Nanobody design against a PadR-family regulator

The target was a transcription regulator PadR N-terminal domain-containing protein from Candidatus Solincola, with this sequence: MPHGFGADWAQGRGVLKRLLGPAILLLLAEKPQHGYELMGKLKEMGVTQGRDPSVLYRFLRYLERSGMAESTLDDSGSGPARKVYNLTPDGMDMLDMWAANLEEFSSLLEQFKKRYQNLEGEKE

The starting binder was a 124-residue nanobody: EVQLVESGGGLVRAGGSLRLSCAASLRKYDRFFADIGWFRQDPGKEREFVAAIDIPIEDTSYPDSVKGRFTISKDNARNAVYLQMNNLKPEDTAVYYCAVRIPRTILTDPQIYWGQGTQVTVSS

Modelled complex:
């Protein structure tokens, strides 16, 4: 049997892939915004990794279907109406749970840095 | 807790079709990061990857051995994942397992939960 094909699935690779969803939640928590604005900010954050823009819109659709986000039409400008997305209370709860997990990650990184700095203080 | 209920296995002639179902009871937080996959196993061998779907984005993946014949899909309303198996061959005979992979944090290896398995037998 070929090895490696199922290995990525079992090994939990794709750390940056796992950040895309939380990044979308975070950006929507900062302000309601259009899908194209989200894409621009996600690219600046480096979490898209060249992914097809359709991935963002499928994720936004998932958020709406699951009740974590909602959209309204914004026709306040002079151009055509566009969807504006915002988090629901459930979406904010999801972001809060992710932030709690991120705190655990941050603590691990700080412990690593402290131990590494101790090695430098002891000379090489 | 994660619960997986598999169904749809059975005996079918070569060239026939079967549809496997996997009902997975996932919390909203877990679904946000979850992948669901199908694996198969002959006695005394390692489990072989068959298909996977990312729950939020619905990206799918298959090994060459089943590509074009098997299709994984999900039903959001029923929290179920299906494996449609067409043009079945005797070498597809195996116990098929549903598995869900949940990366609880960015750094930890994902937890994998397995179903009990369902027998698929393809006769000549």
């Amino acid at each position: 049997m070929p090895h490696g094909f199922g290995a990525d699935w079992a090994q939990g690779r794709g750390v940056l892939k796992r950040l895309l969803g939380p990044a979308i939640l975070l950006l929507l928590a900062e302000k309601p915004q259009h899908g194209y604005e989200l894409m621009g900010k996600l690219k600046e954050m480096g979490v898209t990794q060249g992914r097809d823009p359709s991935v963002l819109y499928r994720f936004l659709r998932y958020l709406e279907r699951s009740g974590m986000a909602e959209s309204t039409l914004d026709d306040s400008g002079s151009g055509p109406a566009r969807k504006v997305y915002n988090l629901t209370p459930d979406g904010m709860d999801m972001l809060d749970m992710w932030a709690a997990n991120l705190e655990e990650f941050s603590s691990l990184l700080e412990q690593f840095k402290k131990r590494y700095q101790n090695l430098e203080g002891e000379k090489e | 807790e994660v619960q997986l209920v598999e169904s749809g296995g059975g005996l079918v002639r070569a060239g026939g079709s079967l549809r496997l179902s996997c009902a997975a009871s996932l919390r909203k937080y877990d679904r946000f990061f979850a992948d669901i996959g199908w694996f198969r196993q002959d006695p005394g061998k390692e489990r072989e990857f068959v298909a996977a779907i990312d729950i939020p984005i619905e990206d799918t993946s298959y090994p060459d051995s089943v590509k074009g014949r098997f299709t994984i899909s999900k039903d959001n309303a029923r929290n179920a994942v299906y494996l449609q198996m067409n043009n079945l061959k005797p070498e597809d005979t195996a116990v098929y397992y549903c598995a869900v992979r949940i990366p609880r944090t960015i750094l930890t290896d994902p937890q994998i939960y397995w179903g009990q398995g369902t027998q698929v037998t393809v006769s000549s």

Numbering ran sequentially along each chain, without an antibody scheme. The site was mostly helical, with a hydrophobic surface including target P22, L25, F59, M94 and W98, charged residues including R18, R58 and D90, and an N-terminal stretch around W9. All structures and binding effects described here were computed, not measured. Each candidate was made by swapping residues in the template, the best design up to that point.

The first candidate combined I to H at position 36 in CDR1 with A to W at position 99 in CDR3, and there was reason to expect weaker binding. Both original residues only grazed target W9. The candidate could not be placed reliably on the target, so no contacts explained the result. The starting design remained the template.

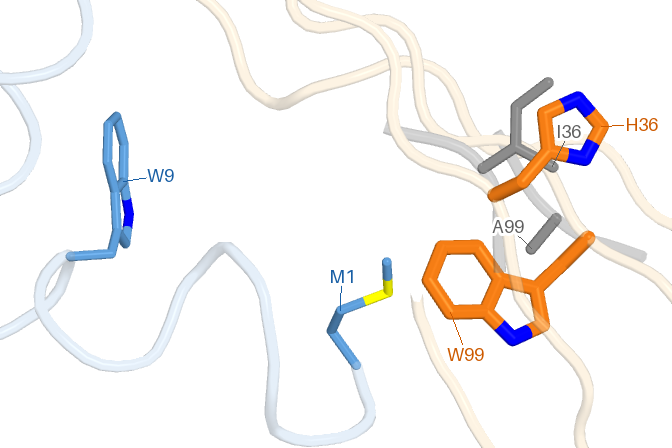
The swaps I to H at 36 and A to W at 99, with old side chains gray, new ones orange, and target M1 and W9 blue. In every panel, a dashed line is a polar contact in that particular model; a bond that most other predictions lack is treated as absent in the text.

Applied to this binder, I to F at position 106 in CDR3 was predicted to be neutral for binding. Isoleucine lay against target L19 and W98, whereas phenylalanine met target R18, W98, L102 and F105, and the position's backbone hydrogen bond moved from target R18 to N101. Binder R104 lost its own bond to N101, perhaps offsetting the wider packing. The swap was not kept.

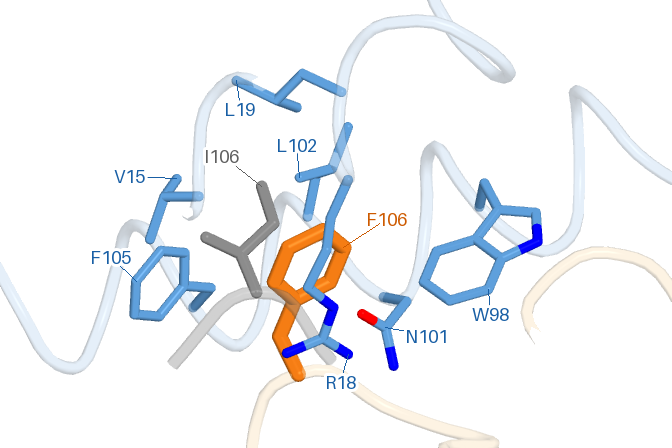
I to F at 106, with target R18, L19, W98, N101, L102 and F105.

After F to M at position 33 in CDR1, the modelled interface was plausibly far more stable. Methionine retained the ring's contacts with target P22 and W98, reached target R18 and made a backbone hydrogen bond with target R13. Binder F32 also gained target W98, and binder I106 gained packing against target R18. A flexible hydrophobic chain may have let both loops settle more closely. This candidate became the template.

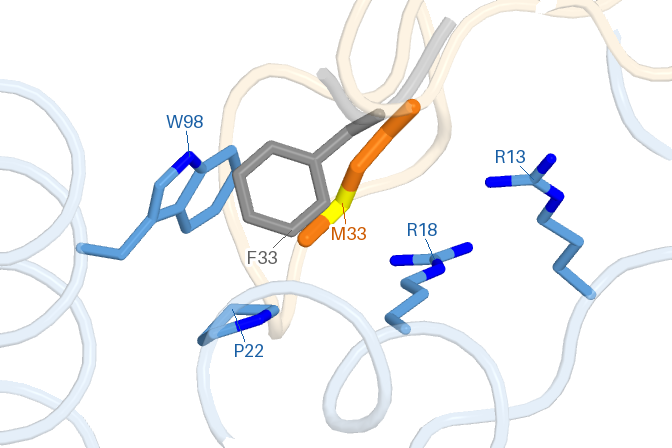
F to M at 33, with target R13, R18, P22 and W98.

For the variant with F to S at position 32 in CDR1, predicted affinity went down sharply. Phenylalanine had nestled among target G21, P22, L25, F59, M68, M94 and W98. No dependable binding arrangement emerged for serine, but such a small, polar residue presumably left that hydrophobic pocket unfilled. F32 stayed.

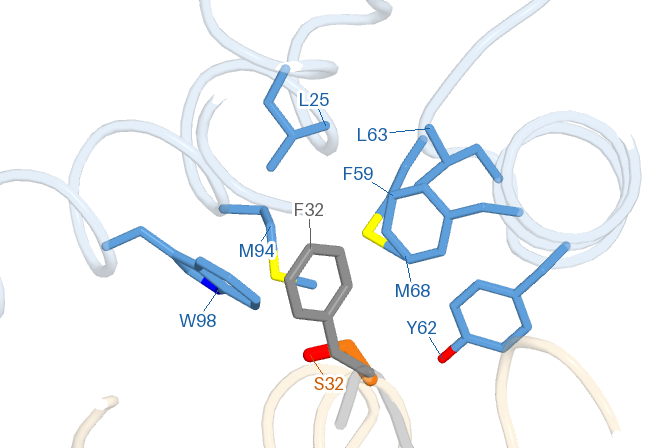
F to S at 32, with target L25, F59, M68, M94 and W98.

With I to V at position 57 in CDR2 and I to F at position 106, there was reason to expect neither stronger nor weaker binding. The shorter valine traded packing against target V55 for R58 while holding on to target F59. In this template, binder I106 already reached target R18, W98, L102 and F105; phenylalanine added packing with target L19 and N101 but gave up the backbone hydrogen bonds. Elsewhere, binder D35 gained a salt bridge to target R13 and binder T108 lost its bond to target R18. These exchanges may have cancelled, and neither swap was kept.

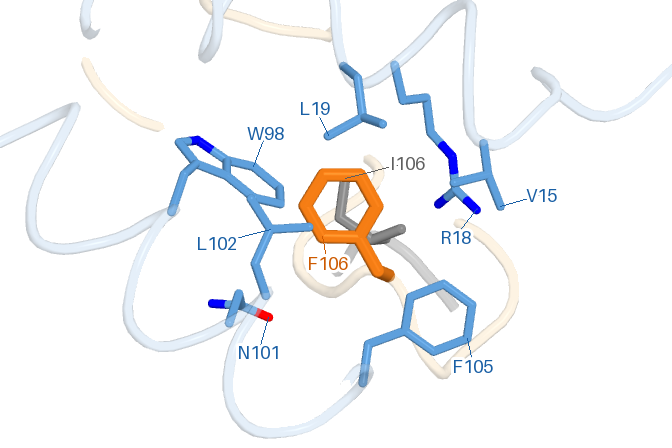
I to F at 106, with target V15, R18, L19, W98 and F105.

Pairing I to F at position 106 with I to Y at position 112, both in CDR3, was predicted to be neutral for binding. Phenylalanine again exchanged backbone hydrogen bonds for wider packing, and binder T108 again lost its bond. Tyrosine rested against target F5 as isoleucine had. Binder F39, A99 and R101 also came into contact with F5, without evident net benefit, and the template stood.

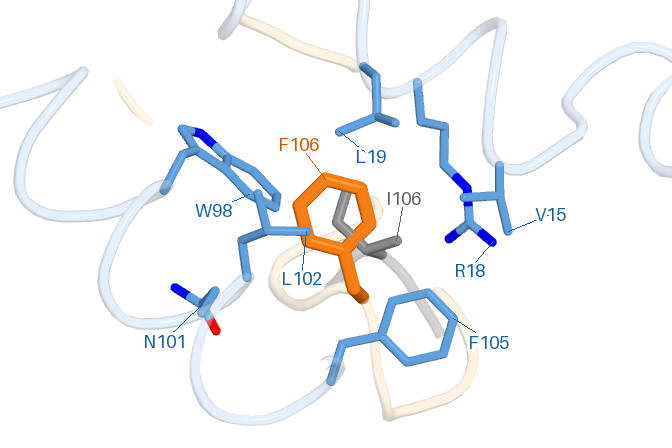
I to F at 106, with target R18, W98, N101 and L102.

After F to I at position 32, the computed interface was plausibly much less stable. Isoleucine touched target F59, Y62 and M94 but no longer reached target G21, P22, L25, M68 or W98. Binder M33 also lost target P22, and binder P103 lost target R18. Hydrophobicity alone seemed insufficient without the ring's reach and flat shape, and the swap was dropped.

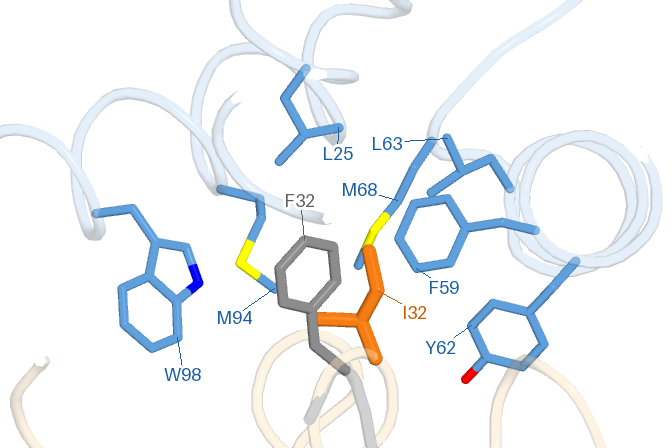
F to I at 32, with target L25, F59, Y62, M94 and W98.

For I to M at position 36 with T to S at position 108 in CDR3, predicted affinity stayed about the same. Position 36 remained peripheral, brushing target F5 instead of W9, while binder F39 and A99 gained contact with F5. Serine preserved threonine's backbone hydrogen bond with target R18, suggesting that the bond did not need the methyl group. Neither swap was carried forward.

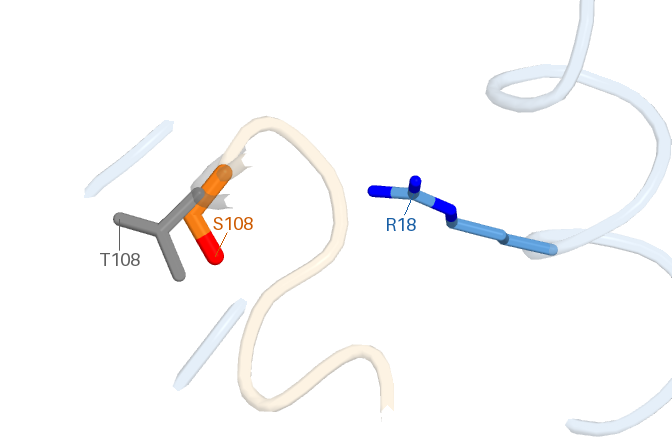
T to S at 108, with target R18.

With P to Y at position 103 and I to F at position 106, both in CDR3, there was reason to expect much stronger binding. Proline had contacted only target R18; tyrosine also lay along target G12 and R13 and hydrogen-bonded to the R13 backbone. Binder M33 gained packing with R13 too. Phenylalanine sat among target R18, L19, W98, N101 and L102, keeping the backbone bond with N101. Its earlier neutral results suggested a role for the tyrosine, but that swap was never tried alone, so the gain belonged to the pair. Both entered the template alongside M33.

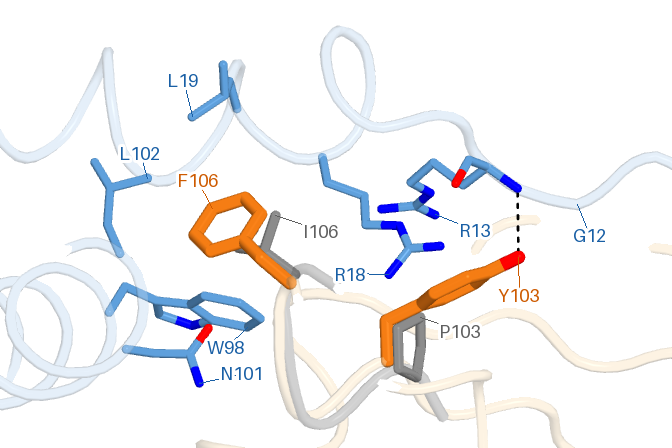
P to Y at 103 and I to F at 106, with target G12, R13, R18, L19 and W98.

Applied to this template, T to L at position 105 in CDR3 was predicted to be highly detrimental to binding. Threonine had rested against target N101 and made a backbone hydrogen bond with target R18. Leucine only skimmed those residues and target W98. The loop may have needed a compact, beta-branched residue to lie close to the target, and T105 was retained.

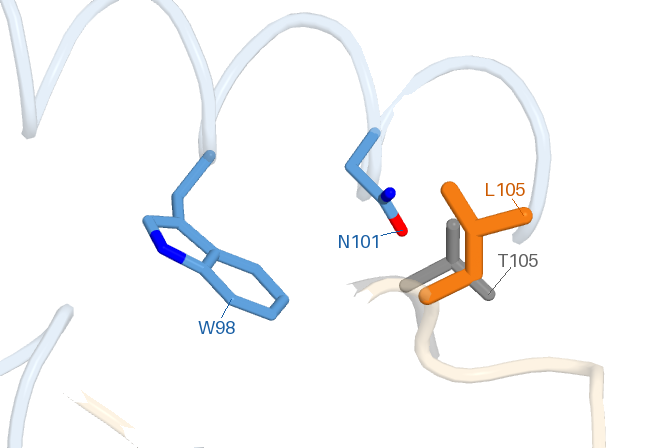
T to L at 105, with target W98 and N101.

After Y to N at position 29 in CDR1, the modelled interface was plausibly as stable as before. Tyrosine had covered target M94 and M97, while asparagine reached only M94. The ring's contact with M97 apparently contributed little. The template was unchanged.

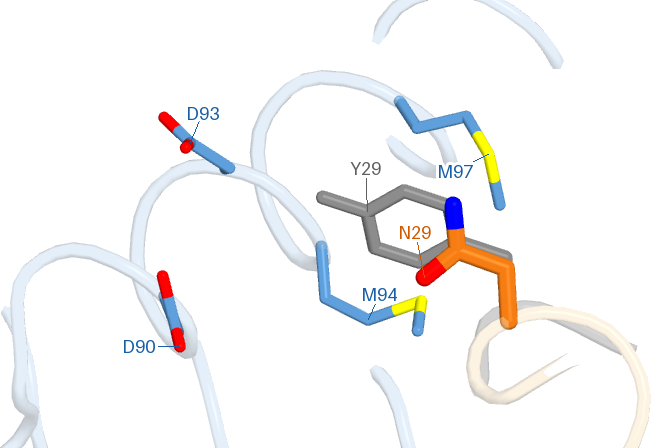
Y to N at 29, with target D90, D93, M94 and M97.

For R to G at position 31 in CDR1, predicted affinity stayed about level. Both residues made only glancing contact with target Y62, so the arginine side chain seemed dispensable. Binder Y29 gained contact with target M68 and a hydrogen bond to target D90, while binder T105 lost its bond with target R18, suggesting that this bond alone did not explain threonine's value. The swap was not adopted.

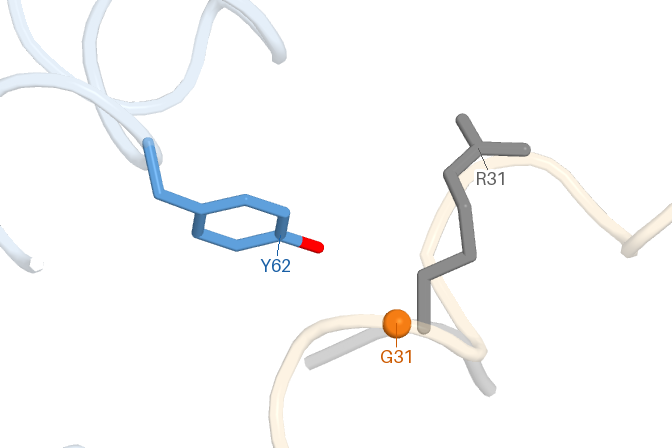
R to G at 31, with target Y62.

With K to D at position 28 in CDR1 and I to Y at position 112, there was reason to expect weaker binding. Lysine had formed a salt bridge with target D90, hydrogen-bonded to the backbone of target S66 and leaned on target M68. Aspartate merely brushed target Y62 and S66, while position 112 stayed against target W9. Reversing the charge near an acidic residue was the likelier cause, although the swaps were not separated. Both were dropped.

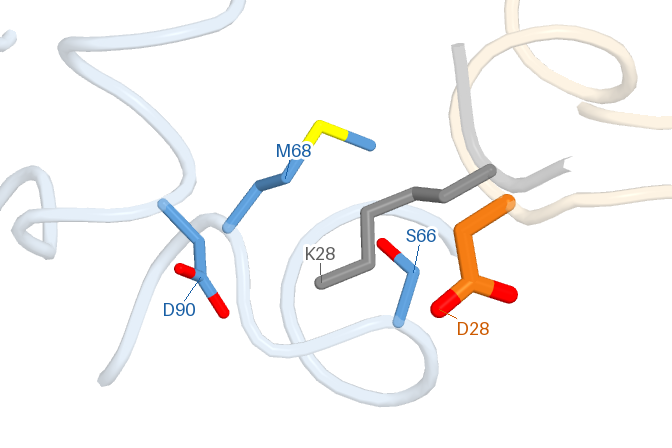
K to D at 28, with target S66, M68 and D90.

Combining F to Q at position 32 with L to E at position 107 in CDR3 was predicted to be strongly detrimental to binding. Of the ring's packing partners, glutamine kept only target F59 and M94. Leucine had lain against target E104 and F105, whereas glutamate brought a like charge close to E104. Lost packing and repulsion may both have contributed, in unknown shares. The template stood.

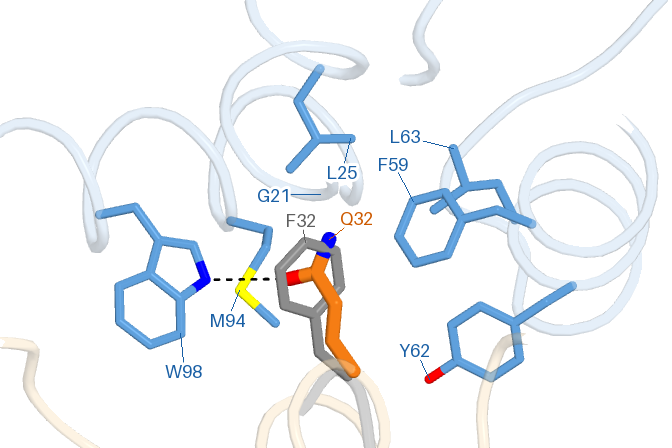
F to Q at 32, with target G21, L25, F59, M94 and W98.

After P to F at position 56 in CDR2, the predicted interface was plausibly far less stable. Phenylalanine kept proline's contacts with target F59 and Y62 and added packing and a backbone hydrogen bond with target R58. However, binder F32 lost target P22 and W98, and binder M33 lost target R13. Replacing the compact, rigid proline may have shifted CDR1 in its pocket, so the local gains did not pay off. P56 stayed.

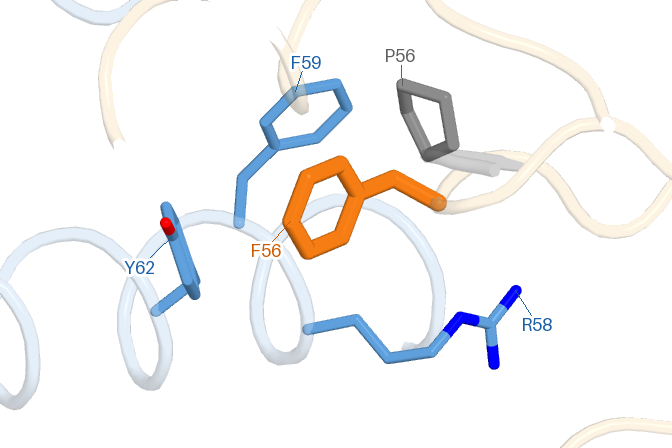
P to F at 56, with the old binder laid onto the new pose beside target R58, F59 and Y62.

For R to L at position 31, predicted affinity went down. Leucine, like arginine, scarcely met target Y62. Binder D35 exchanged its hydrogen bond to target W9 for a salt bridge with target R13, and binder N76 met target R65. Since glycine had been tolerated, losing the charge was an unlikely cause, and the contacts offered no clear explanation. The swap was discarded.

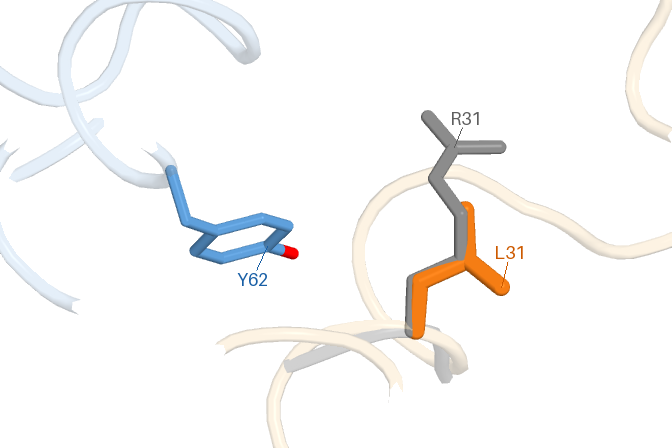
R to L at 31, with target Y62.

With F to Y at position 32 and F to L at position 106, there was reason to expect much weaker binding. Tyrosine kept most of the pocket contacts and hydrogen-bonded to the backbone of target G21, but lost target M68 and the backbone bond with target Y62. Leucine covered much the same surface as the ring it replaced. Binder M33 lost target P22, and binder D35 and I112 lost interactions with target W9. The added hydroxyl may have disturbed a snug fit, but neither swap was isolated, and neither was kept.

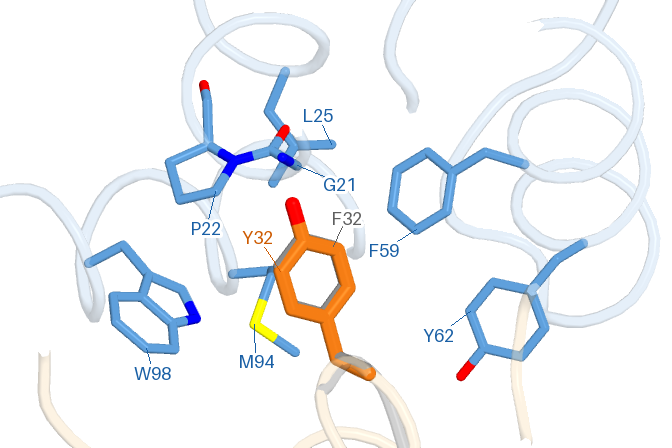
F to Y at 32, with target G21, P22, L25, F59, Y62 and W98.

The best design overall carried F to M at position 33, P to Y at position 103 and I to F at position 106. It had a confidently modelled interface and was predicted to bind far better than the starting nanobody.

Its sequence was: EVQLVESGGGLVRAGGSLRLSCAASLRKYDRFMADIGWFRQDPGKEREFVAAIDIPIEDTSYPDSVKGRFTISKDNARNAVYLQMNNLKPEDTAVYYCAVRIYRTFLTDPQIYWGQGTQVTVSS

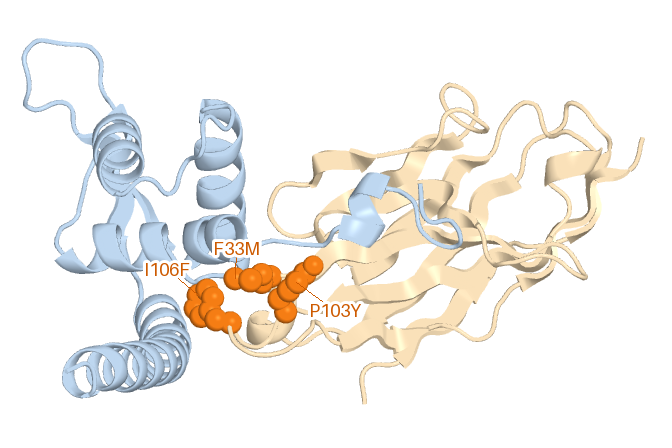
The whole final complex, with the target pale blue, the binder pale orange and the changed side chains at 33, 103 and 106 as orange spheres.

Against this target, the predictions favored phenylalanine at binder position 32, filling the pocket around target L25, F59 and M94, with flexible methionine beside it at 33. In CDR3 they favored tyrosine at 103, along the target's G12 and R13 loop, together with phenylalanine at 106 near target L19 and W98. They also favored keeping compact residues, proline at 56 and threonine at 105. Paired swaps gave less direct support for a positive charge at 28, facing target D90, and a nonpolar residue at 107. Binder positions 29, 57, 108 and 112 tolerated a swap without net gain. The changes they argued against were smaller or more polar residues at 32, added bulk at 56 or 105, leucine at 31 and, probably, acidic side chains facing target D90 or E104.